Designing a minibinder against the antitoxin ParD1/3/4

The chemical problem at this site is how to cover a long, mostly helical surface where oily side chains are interspersed with charged ones. Leucines, isoleucines and phenylalanines offer nonpolar surface to bury, but a binder must also accommodate the lysines and glutamate beside them. The target is the antitoxin ParD1/3/4 from Bacteroidota, or possibly one domain of it.

Target sequence: MAKNTSILLGGHFDDFISEQIKSGKYSSASVIIRNALRLFEYKESRKTELINELKKEKNLDLLKILIVKNF

The starting binder has 82 residues, arranged as two helices joined by a loop.

Starting sequence: SSEEEEEELERRAAELADRIVEQAANIQFIEALIEVLEEWKEEGELDAEEIEALIRFLEQAREAAERRLERLIREFARVLSQ

Predicted starting complex, target first:
Amino acid sequence: MAKNTSILLGGHFDDFISEQIKSGKYSSASVIIRNALRLFEYKESRKTELINELKKEKNLDLLKILIVKNF
Amino acid sequence: SSEEEEEELERRAAELADRIVEQAANIQFIEALIEVLEEWKEEGELDAEEIEALIRFLEQAREAAERRLERLIREFARVLSQ
């Protein structure tokens, strides 16, 4: 409970973004948020493809490379 | 001018949104990698201690990304409140 006093993990992020879109109070902000969500969906699709490649074979070397390149 | 200030805030909000997306995507990718590693560990064909070390590294990377995401969301909310 205390470790997430400001922001919940992925769930809170999604709720915050959804509230900003629903408000409509900042129409430019609504466009920014929609574009960010579309980019997020695209990035998730690309990463899902990489995960599927890993699952086809137990390629630990590839997984280590992905870790080094991204983190 | 007031128009210039508003345009600057919008530009900054767009930049923050891009960074938020990047961190959120990284966190989900890390979680997916951990899930793969846990599955490989359970199958027993690979060195479990090496897999566990990778999982521990990824957990630390996730925590760092979560802290960055929290800071970014706070700043984004601050910009939007102006």

Every structure here, and every gain, loss or neutral effect, is a computational estimate rather than a measurement. Each mutation is made in the binder, and each mutant is compared with the baseline, the best design up to that point.

Mutant 1. Changing Glu10 to His and Leu54 to Met leaves predicted affinity essentially unchanged. In the first helix, position 10 gives up a hydrogen bond to target Ser28 and rests against target Ile32 instead. In the second, Met54 keeps the contact with target Lys64 and also reaches Leu60 and Leu63. The effects may cancel, or both may be small. Neither mutation is kept.

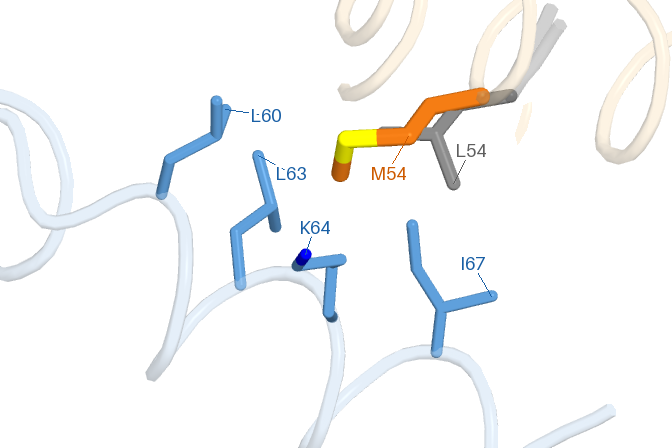
Leu54 to Met near target Leu60, Leu63, Lys64 and Ile67, with the old side chain gray, the new one orange and target residues blue. In every panel, a dashed line is a polar contact in that particular model; the text counts only contacts that most of the models share.

Mutant 2. Val36 to Pro is predicted to weaken binding drastically. Val36 lies in the first helix against target Ile51 and Lys55, and the mutant has no reliable bound structure. Proline lacks the backbone NH that a helix needs for hydrogen bonding, so it probably distorts the helix as well as disturbing this contact. The valine stays.

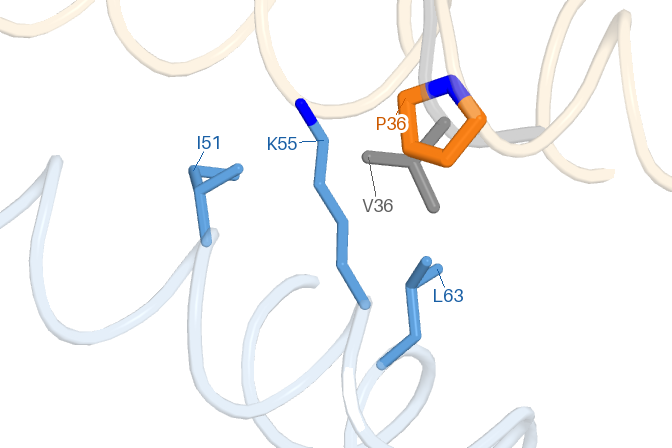
Val36 to Pro, overlaid on the baseline structure, with target Ile51, Lys55 and Leu63.

Mutant 3. With Glu50 to Tyr, Phe76 to Ile and Ser81 to Ala, the design ranks lower. All are in the second helix. Tyr50 lies against target Leu60 and Lys64 but cannot form the glutamate's salt bridge to that lysine, and binder Leu54 also loses touch with Lys64. Phe76 contacts target Phe16 and Ile33, whereas Ile76 only grazes Phe16. Ala81 adds a faint contact with target Tyr26. Lost charge pairing and lost aromatic packing are both plausible causes, and the mutant is dropped.

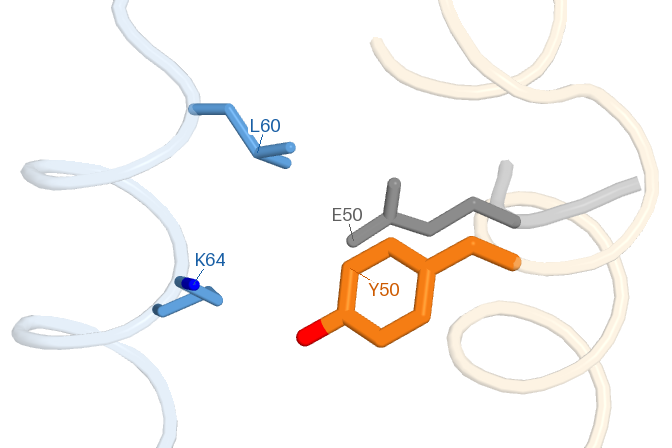
Glu50 to Tyr beside target Leu60 and Lys64.

Mutant 4. Glu50 to Leu, on its own, underperforms in silico. The leucine merely brushes target Leu60 and Lys64, while the salt bridge and binder Leu54's contact with Lys64 disappear again. A new hydrogen bond from binder Gln28 to the backbone of target Leu8 does not compensate. Position 50 seems better served by a negative charge, and the glutamate remains.

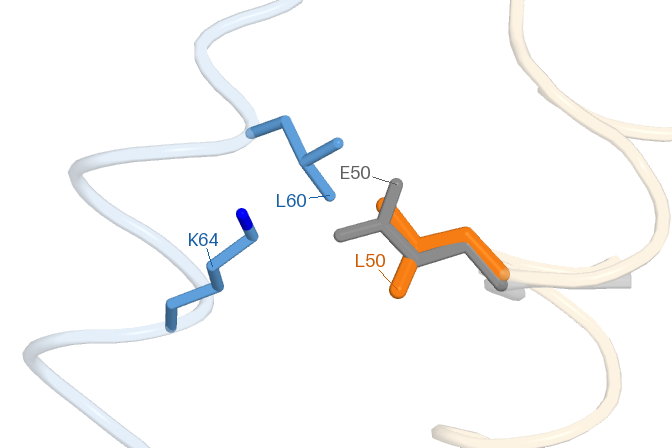
Glu50 to Leu beside target Leu60 and Lys64.

Mutant 5. For Val36 to Gln, predicted affinity is much lower. No dependable complex emerges. Glutamine suits a helix, so the backbone argument made for proline does not apply. More likely, the spot against target Ile51 and Lys55 needs a compact nonpolar side chain and accommodates a longer, polar amide poorly. Val36 is retained.

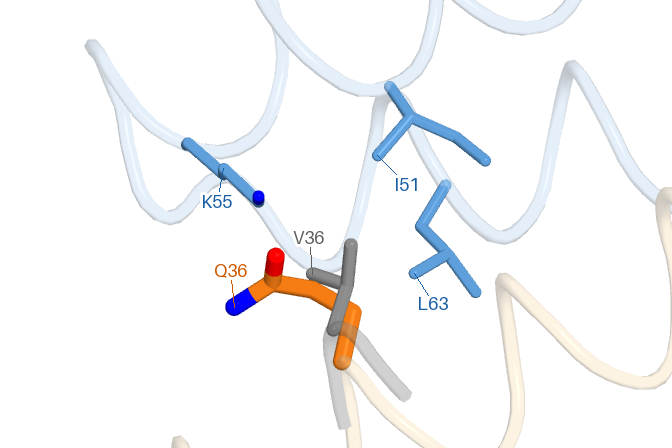
Val36 to Gln with target Ile51, Lys55 and Leu63.

Mutant 6. Ala14 to Ser, Glu22 to Val and Gln28 to Arg are together predicted to improve binding. Arg28 keeps the glutamine's contacts with target Phe40 and Glu44 and adds a salt bridge to Glu44. Ser14 touches target Ile32 as alanine does, and Val22 lightly meets target Lys43, where the glutamate has no stable contact. Elsewhere along the first helix, Asp18 gains target Leu39, while Glu10, Ile20 and Ala25 each lose an interaction. The salt bridge is an appealing explanation, but it is not tested separately. All three mutations enter the baseline.

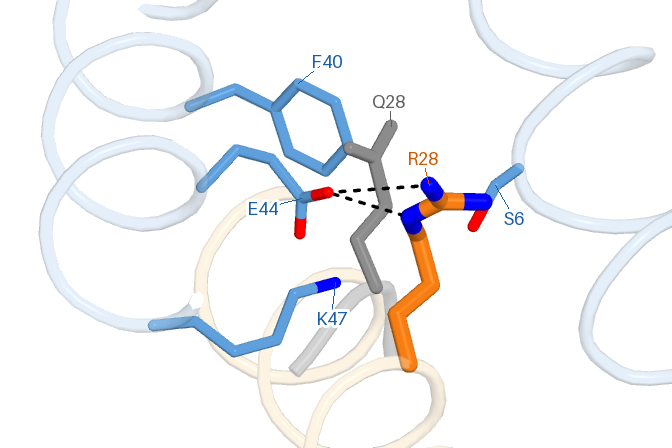
Gln28 to Arg among target Ser6, Phe40, Glu44 and Lys47.

Mutant 7. The combination of Ala13 to Leu, Ser14 to Val and Trp40 to Lys ranks far lower. Its placement on the target is uncertain. In the baseline, positions 13 and 14 sit by target Ile32, while Trp40, late in the first helix, spreads across target Leu54, Lys58, Asn59, Leu60 and Leu63. Replacing that broad ring with a positive charge near Lys58 looks costly, although crowding at Ile32 could contribute. Nothing is carried forward.

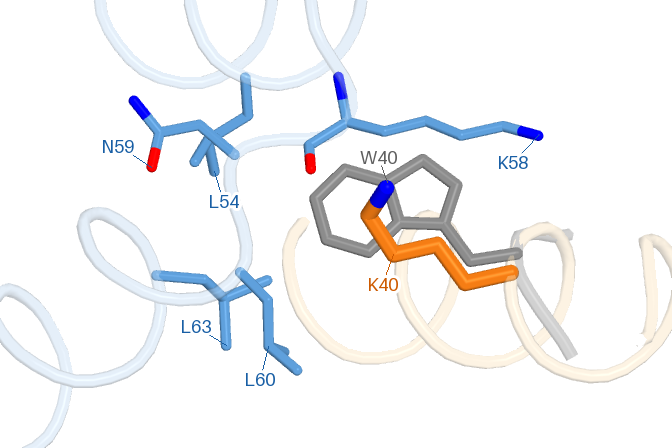
Trp40 to Lys, overlaid on the baseline structure, with target Leu54, Lys58, Asn59, Leu60 and Leu63.

Mutant 8. Glu50 to Trp is predicted to impair binding severely. The baseline glutamate touches target Leu60 and pairs with Lys64, and the mutant yields no trustworthy complex. Like tyrosine and leucine, tryptophan removes the charge, and its bulk may account for the heavier penalty. Glu50 stays.

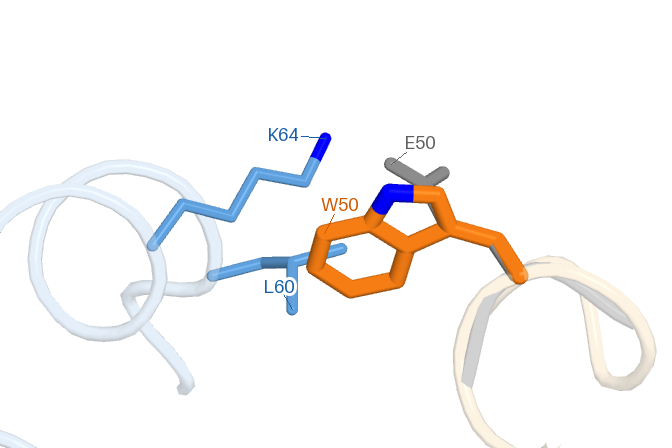
Glu50 to Trp, overlaid on the baseline structure, with target Leu60 and Lys64.

Mutant 9. Ala61 to Met outperforms the baseline in silico. From its place in the second helix, alanine makes no lasting target contact, whereas methionine reaches target Ile67 and Phe71. Its long, flexible side chain probably fills spare room against this hydrophobic pair. The neighbors adjust: binder Ile51 gains target Leu60, while binder Glu50, Phe57 and Leu58 lose packing against target Lys64, Ile67 and Phe71, respectively. Met61 joins the baseline.

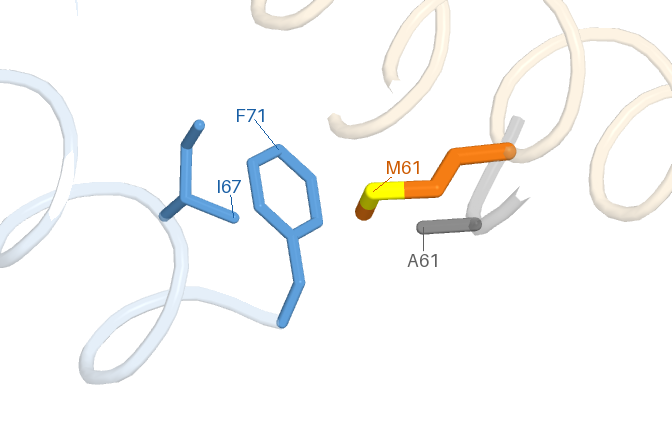
Ala61 to Met with target Ile67 and Phe71.

Mutant 10. Predicted affinity is far lower with Leu46 to Tyr and Leu58 to Asp. In the loop, Tyr46 keeps contact with target Leu60 and trades packing on target Lys58 for a hydrogen bond to its backbone. Asp58 still meets target Ile67, but now sets a charge against a hydrocarbon, which is probably unfavorable. Despite some new packing elsewhere, binder Asn26 and Phe29 lose target Phe71, and binder Glu45 loses its salt bridge to target Lys58. Either mutation could be responsible, and both are discarded.

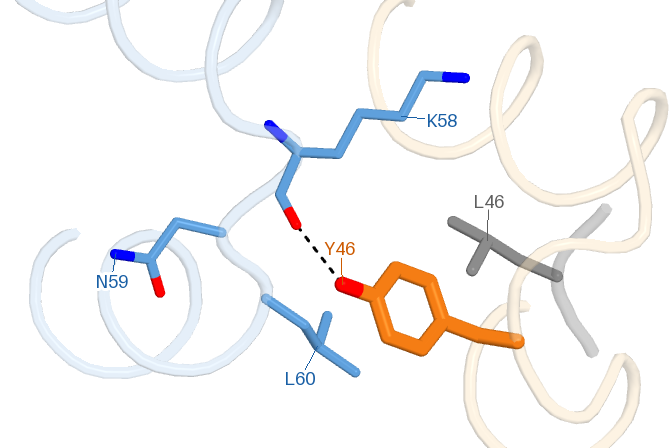
Leu46 to Tyr near target Lys58, Asn59 and Leu60.

Mutant 11. Ala77 to Phe is predicted to weaken binding. Both side chains, late in the second helix, contact target Phe16, so the larger ring finds no new partner. The contacts do not explain the decline, though space may be tight. Ala77 is kept.

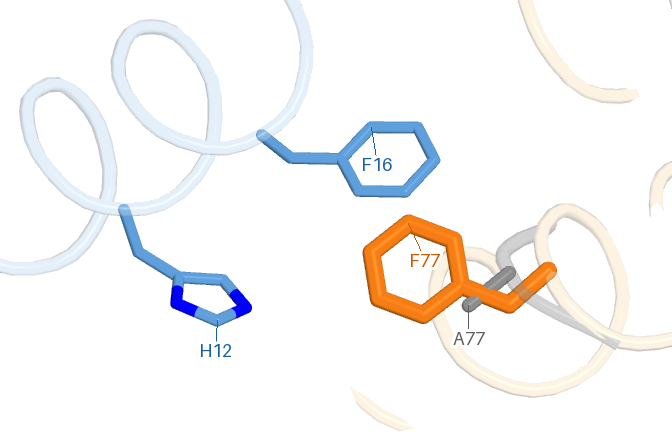
Ala77 to Phe beside target His12 and Phe16.

Mutant 12. A mutant carrying Val21 to Glu, Leu33 to Phe and Leu58 to Phe underperforms by a wide margin in silico. It has no well-defined bound arrangement. In the baseline, Val21 sits against target Ala36, Leu39 and Phe40, Leu33 against target Ile51 and Leu63, and Leu58 against target Ile67. Glutamate would bring charge into an oily patch, and the rings may overfill spaces suited to leucine. These effects cannot be separated, and the baseline stands.

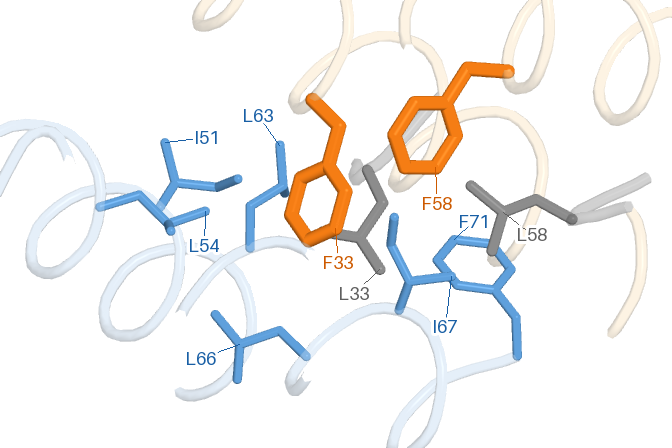
Leu33 to Phe and Leu58 to Phe with target Ile51, Leu54, Leu63, Leu66, Ile67 and Phe71.

Mutant 13. Glu10 to Ser, Trp40 to Gln and Ile73 to Leu together rank much lower. The mutant cannot be placed reliably. The baseline contacts at stake are Glu10's hydrogen bond to target Ser28, Ile73's packing against target Phe13, and Trp40's coverage of the target from Leu54 to Leu63. Glutamine offers much less nonpolar surface than tryptophan, making it the leading suspect. None of the mutations is adopted.

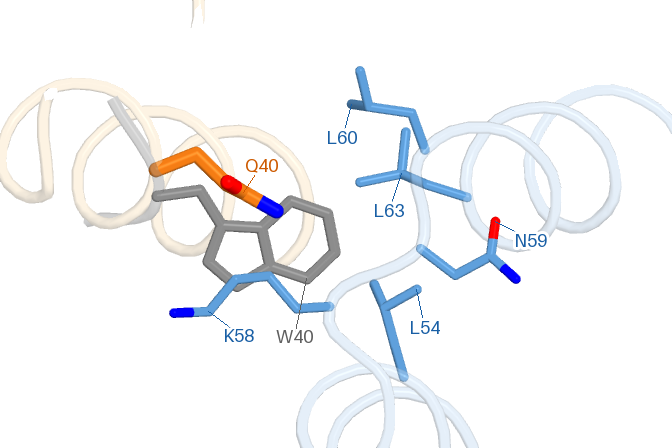
Trp40 to Gln, overlaid on the baseline structure, with target Leu54, Lys58, Asn59, Leu60 and Leu63.

Mutant 14. Asn26 to Ser is predicted to impair binding sharply. Asn26, midway along the first helix, rests against target Phe71, and the serine mutant gives no credible complex. Serine may be too short to reach the ring, but that contact hardly explains so large an effect. Asn26 remains.

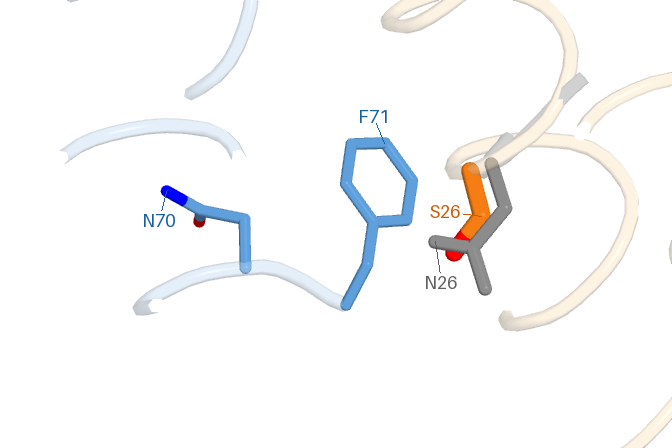
Asn26 to Ser, overlaid on the baseline structure, with target Asn70 and Phe71.

Mutant 15. With Glu10 to Leu, Phe29 to His and Leu33 to Thr, predicted affinity is much lower. Again the bound structure is unresolved. Baseline Phe29 nestles among target Lys47, Leu50, Ile51, Asn70 and Phe71, with Leu33 a turn away against target Ile51 and Leu63. Smaller, more polar replacements probably undermine this hydrophobic center, while Leu10 cannot supply the hydrogen bond to target Ser28. The set is rejected.

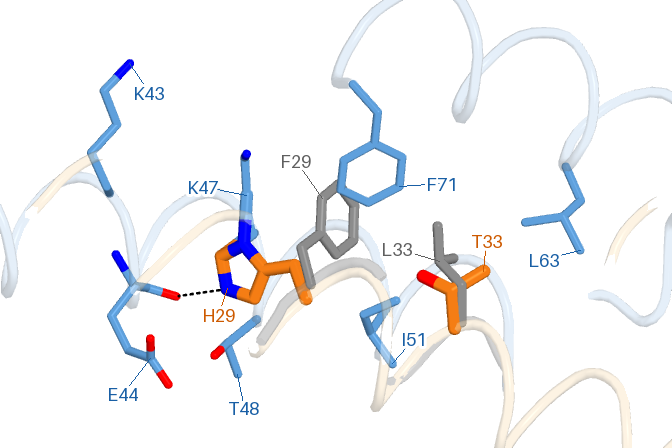
Phe29 to His and Leu33 to Thr with target Lys43, Glu44, Lys47, Thr48, Ile51, Leu63 and Phe71.

Mutant 16. Pairing Val21 to Ala with Ala25 to Ile ranks far below the baseline. Ala21 loses target Ala36 and Leu39 and only skims Phe40. Ile25 keeps target Phe40 but exchanges Lys43 for Glu44 and Lys47. Farther away, binder Ser14 loses target Ile32 and Met61 loses target Ile67. A gap at 21, excess bulk at 25, or both may shift the binder. Neither mutation is kept.

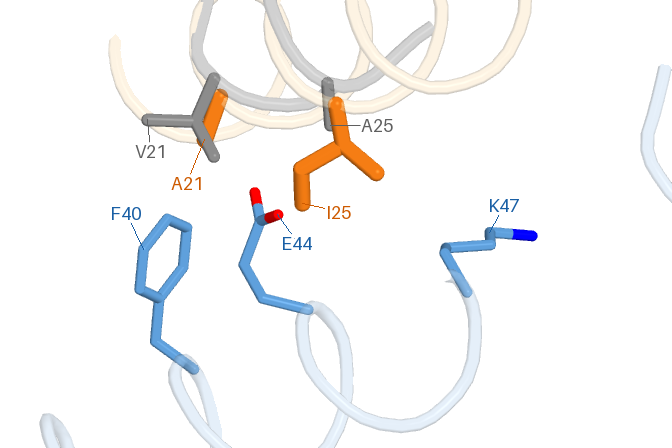
Ala25 to Ile and Val21 to Ala, with the baseline binder overlaid on the mutant structure, near target Phe40, Glu44 and Lys47.

Mutant 17. Met61 to Asn, Ile73 to Leu and Phe76 to Trp jointly underperform in silico. Asn61 holds target Phe71 but loses Ile67, and the neighboring contacts revert to their pattern before Met61. Ile73 and Phe76 both meet target Phe13 in the baseline, yet neither replacement maintains a target contact. Poorer hydrophobic packing in both regions is the likely cost, and the baseline is unchanged.

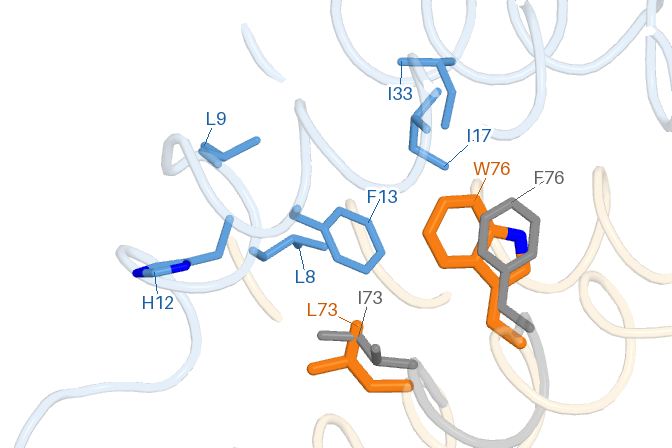
Phe76 to Trp and Ile73 to Leu with target Leu8, Leu9, His12, Phe13, Ile17 and Ile33.

Mutant 18. Trp40 to Gln with Phe76 to Met is predicted to weaken binding greatly. No convincing complex forms once the rings facing the target's Leu54 to Leu63 stretch and its Phe13 are replaced. Every mutant lacking Trp40 shares this result, which points to the tryptophan, although it is never changed alone. Both aromatic residues stay.

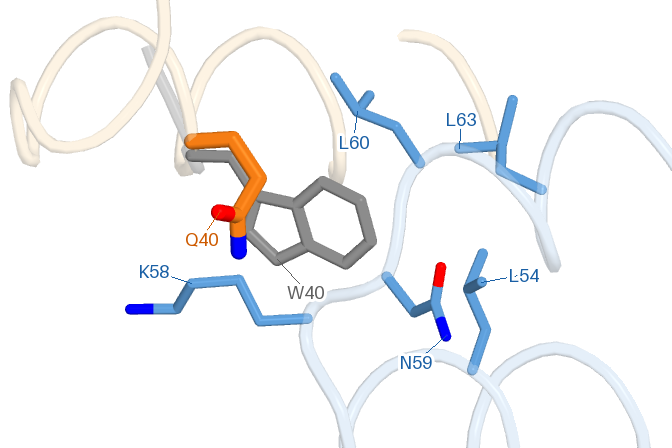
Trp40 to Gln, overlaid on the baseline structure, with target Leu54, Lys58, Asn59, Leu60 and Leu63.

Mutant 19. Ala25 to Val with Leu80 to Met is predicted to strengthen binding greatly. Val25 keeps target Phe40 and Lys43 and adds Lys47. Near the binder's C-terminus, Met80 reaches target Tyr26 and Ala29, whereas leucine contacts Phe16. Binder Ala24, Ile73 and Phe76 gain target Phe13, Phe16 and Gln20, respectively, while Ser14 loses target Ile32. The contrast with mutant 16 may reflect valine's smaller size, the retained Val21 or the new methionine, so neither mutation earns sole credit. Both are kept.

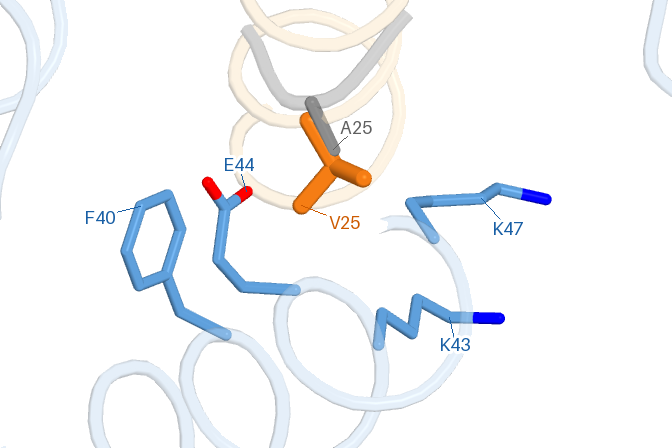
Ala25 to Val among target Phe40, Lys43, Glu44 and Lys47.

Mutant 19 is the best design overall and ranks far higher than the start, with a confidently predicted interface. It carries Ala14 to Ser, Glu22 to Val, Ala25 to Val, Gln28 to Arg, Ala61 to Met and Leu80 to Met.

Final sequence: SSEEEEEELERRASELADRIVVQAVNIRFIEALIEVLEEWKEEGELDAEEIEALIRFLEQMREAAERRLERLIREFARVMSQ

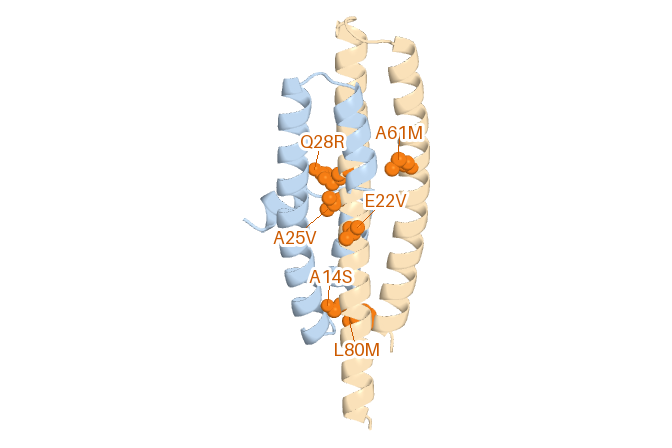
The final complex, with the target pale blue, the binder pale orange and side chains that differ from the start shown as orange spheres.

For this target, the predictions favor a continuous hydrophobic face with matched charges along its edges. On the binder's first helix, that means valines at 21 and 25 around target Phe40, Phe29 and Leu33 against target Ile51, a compact nonpolar residue at 36, and the broad Trp40 ring by target Leu54, Leu60 and Leu63. Asn26 is also worth preserving beside target Phe71. On the second helix, they favor Leu58 and a long, flexible Met61 against target Ile67, with Ile73, Phe76 and Met80 covering the region around target Phe16 and Tyr26. Among the charges, an acid at 50 opposite target Lys64 has the best support, and Arg28 opposite target Glu44 belongs to an improved combination.

The predictions disfavor proline or glutamine at 36, serine at 26, uncharged replacements at 50 and phenylalanine at 77. Combinations that put polar or charged residues into the hydrophobic face also rank lower. Single mutations support the preferences at 26, 36, 50, 61 and 77; the rest are inferred from grouped changes and modelled contacts.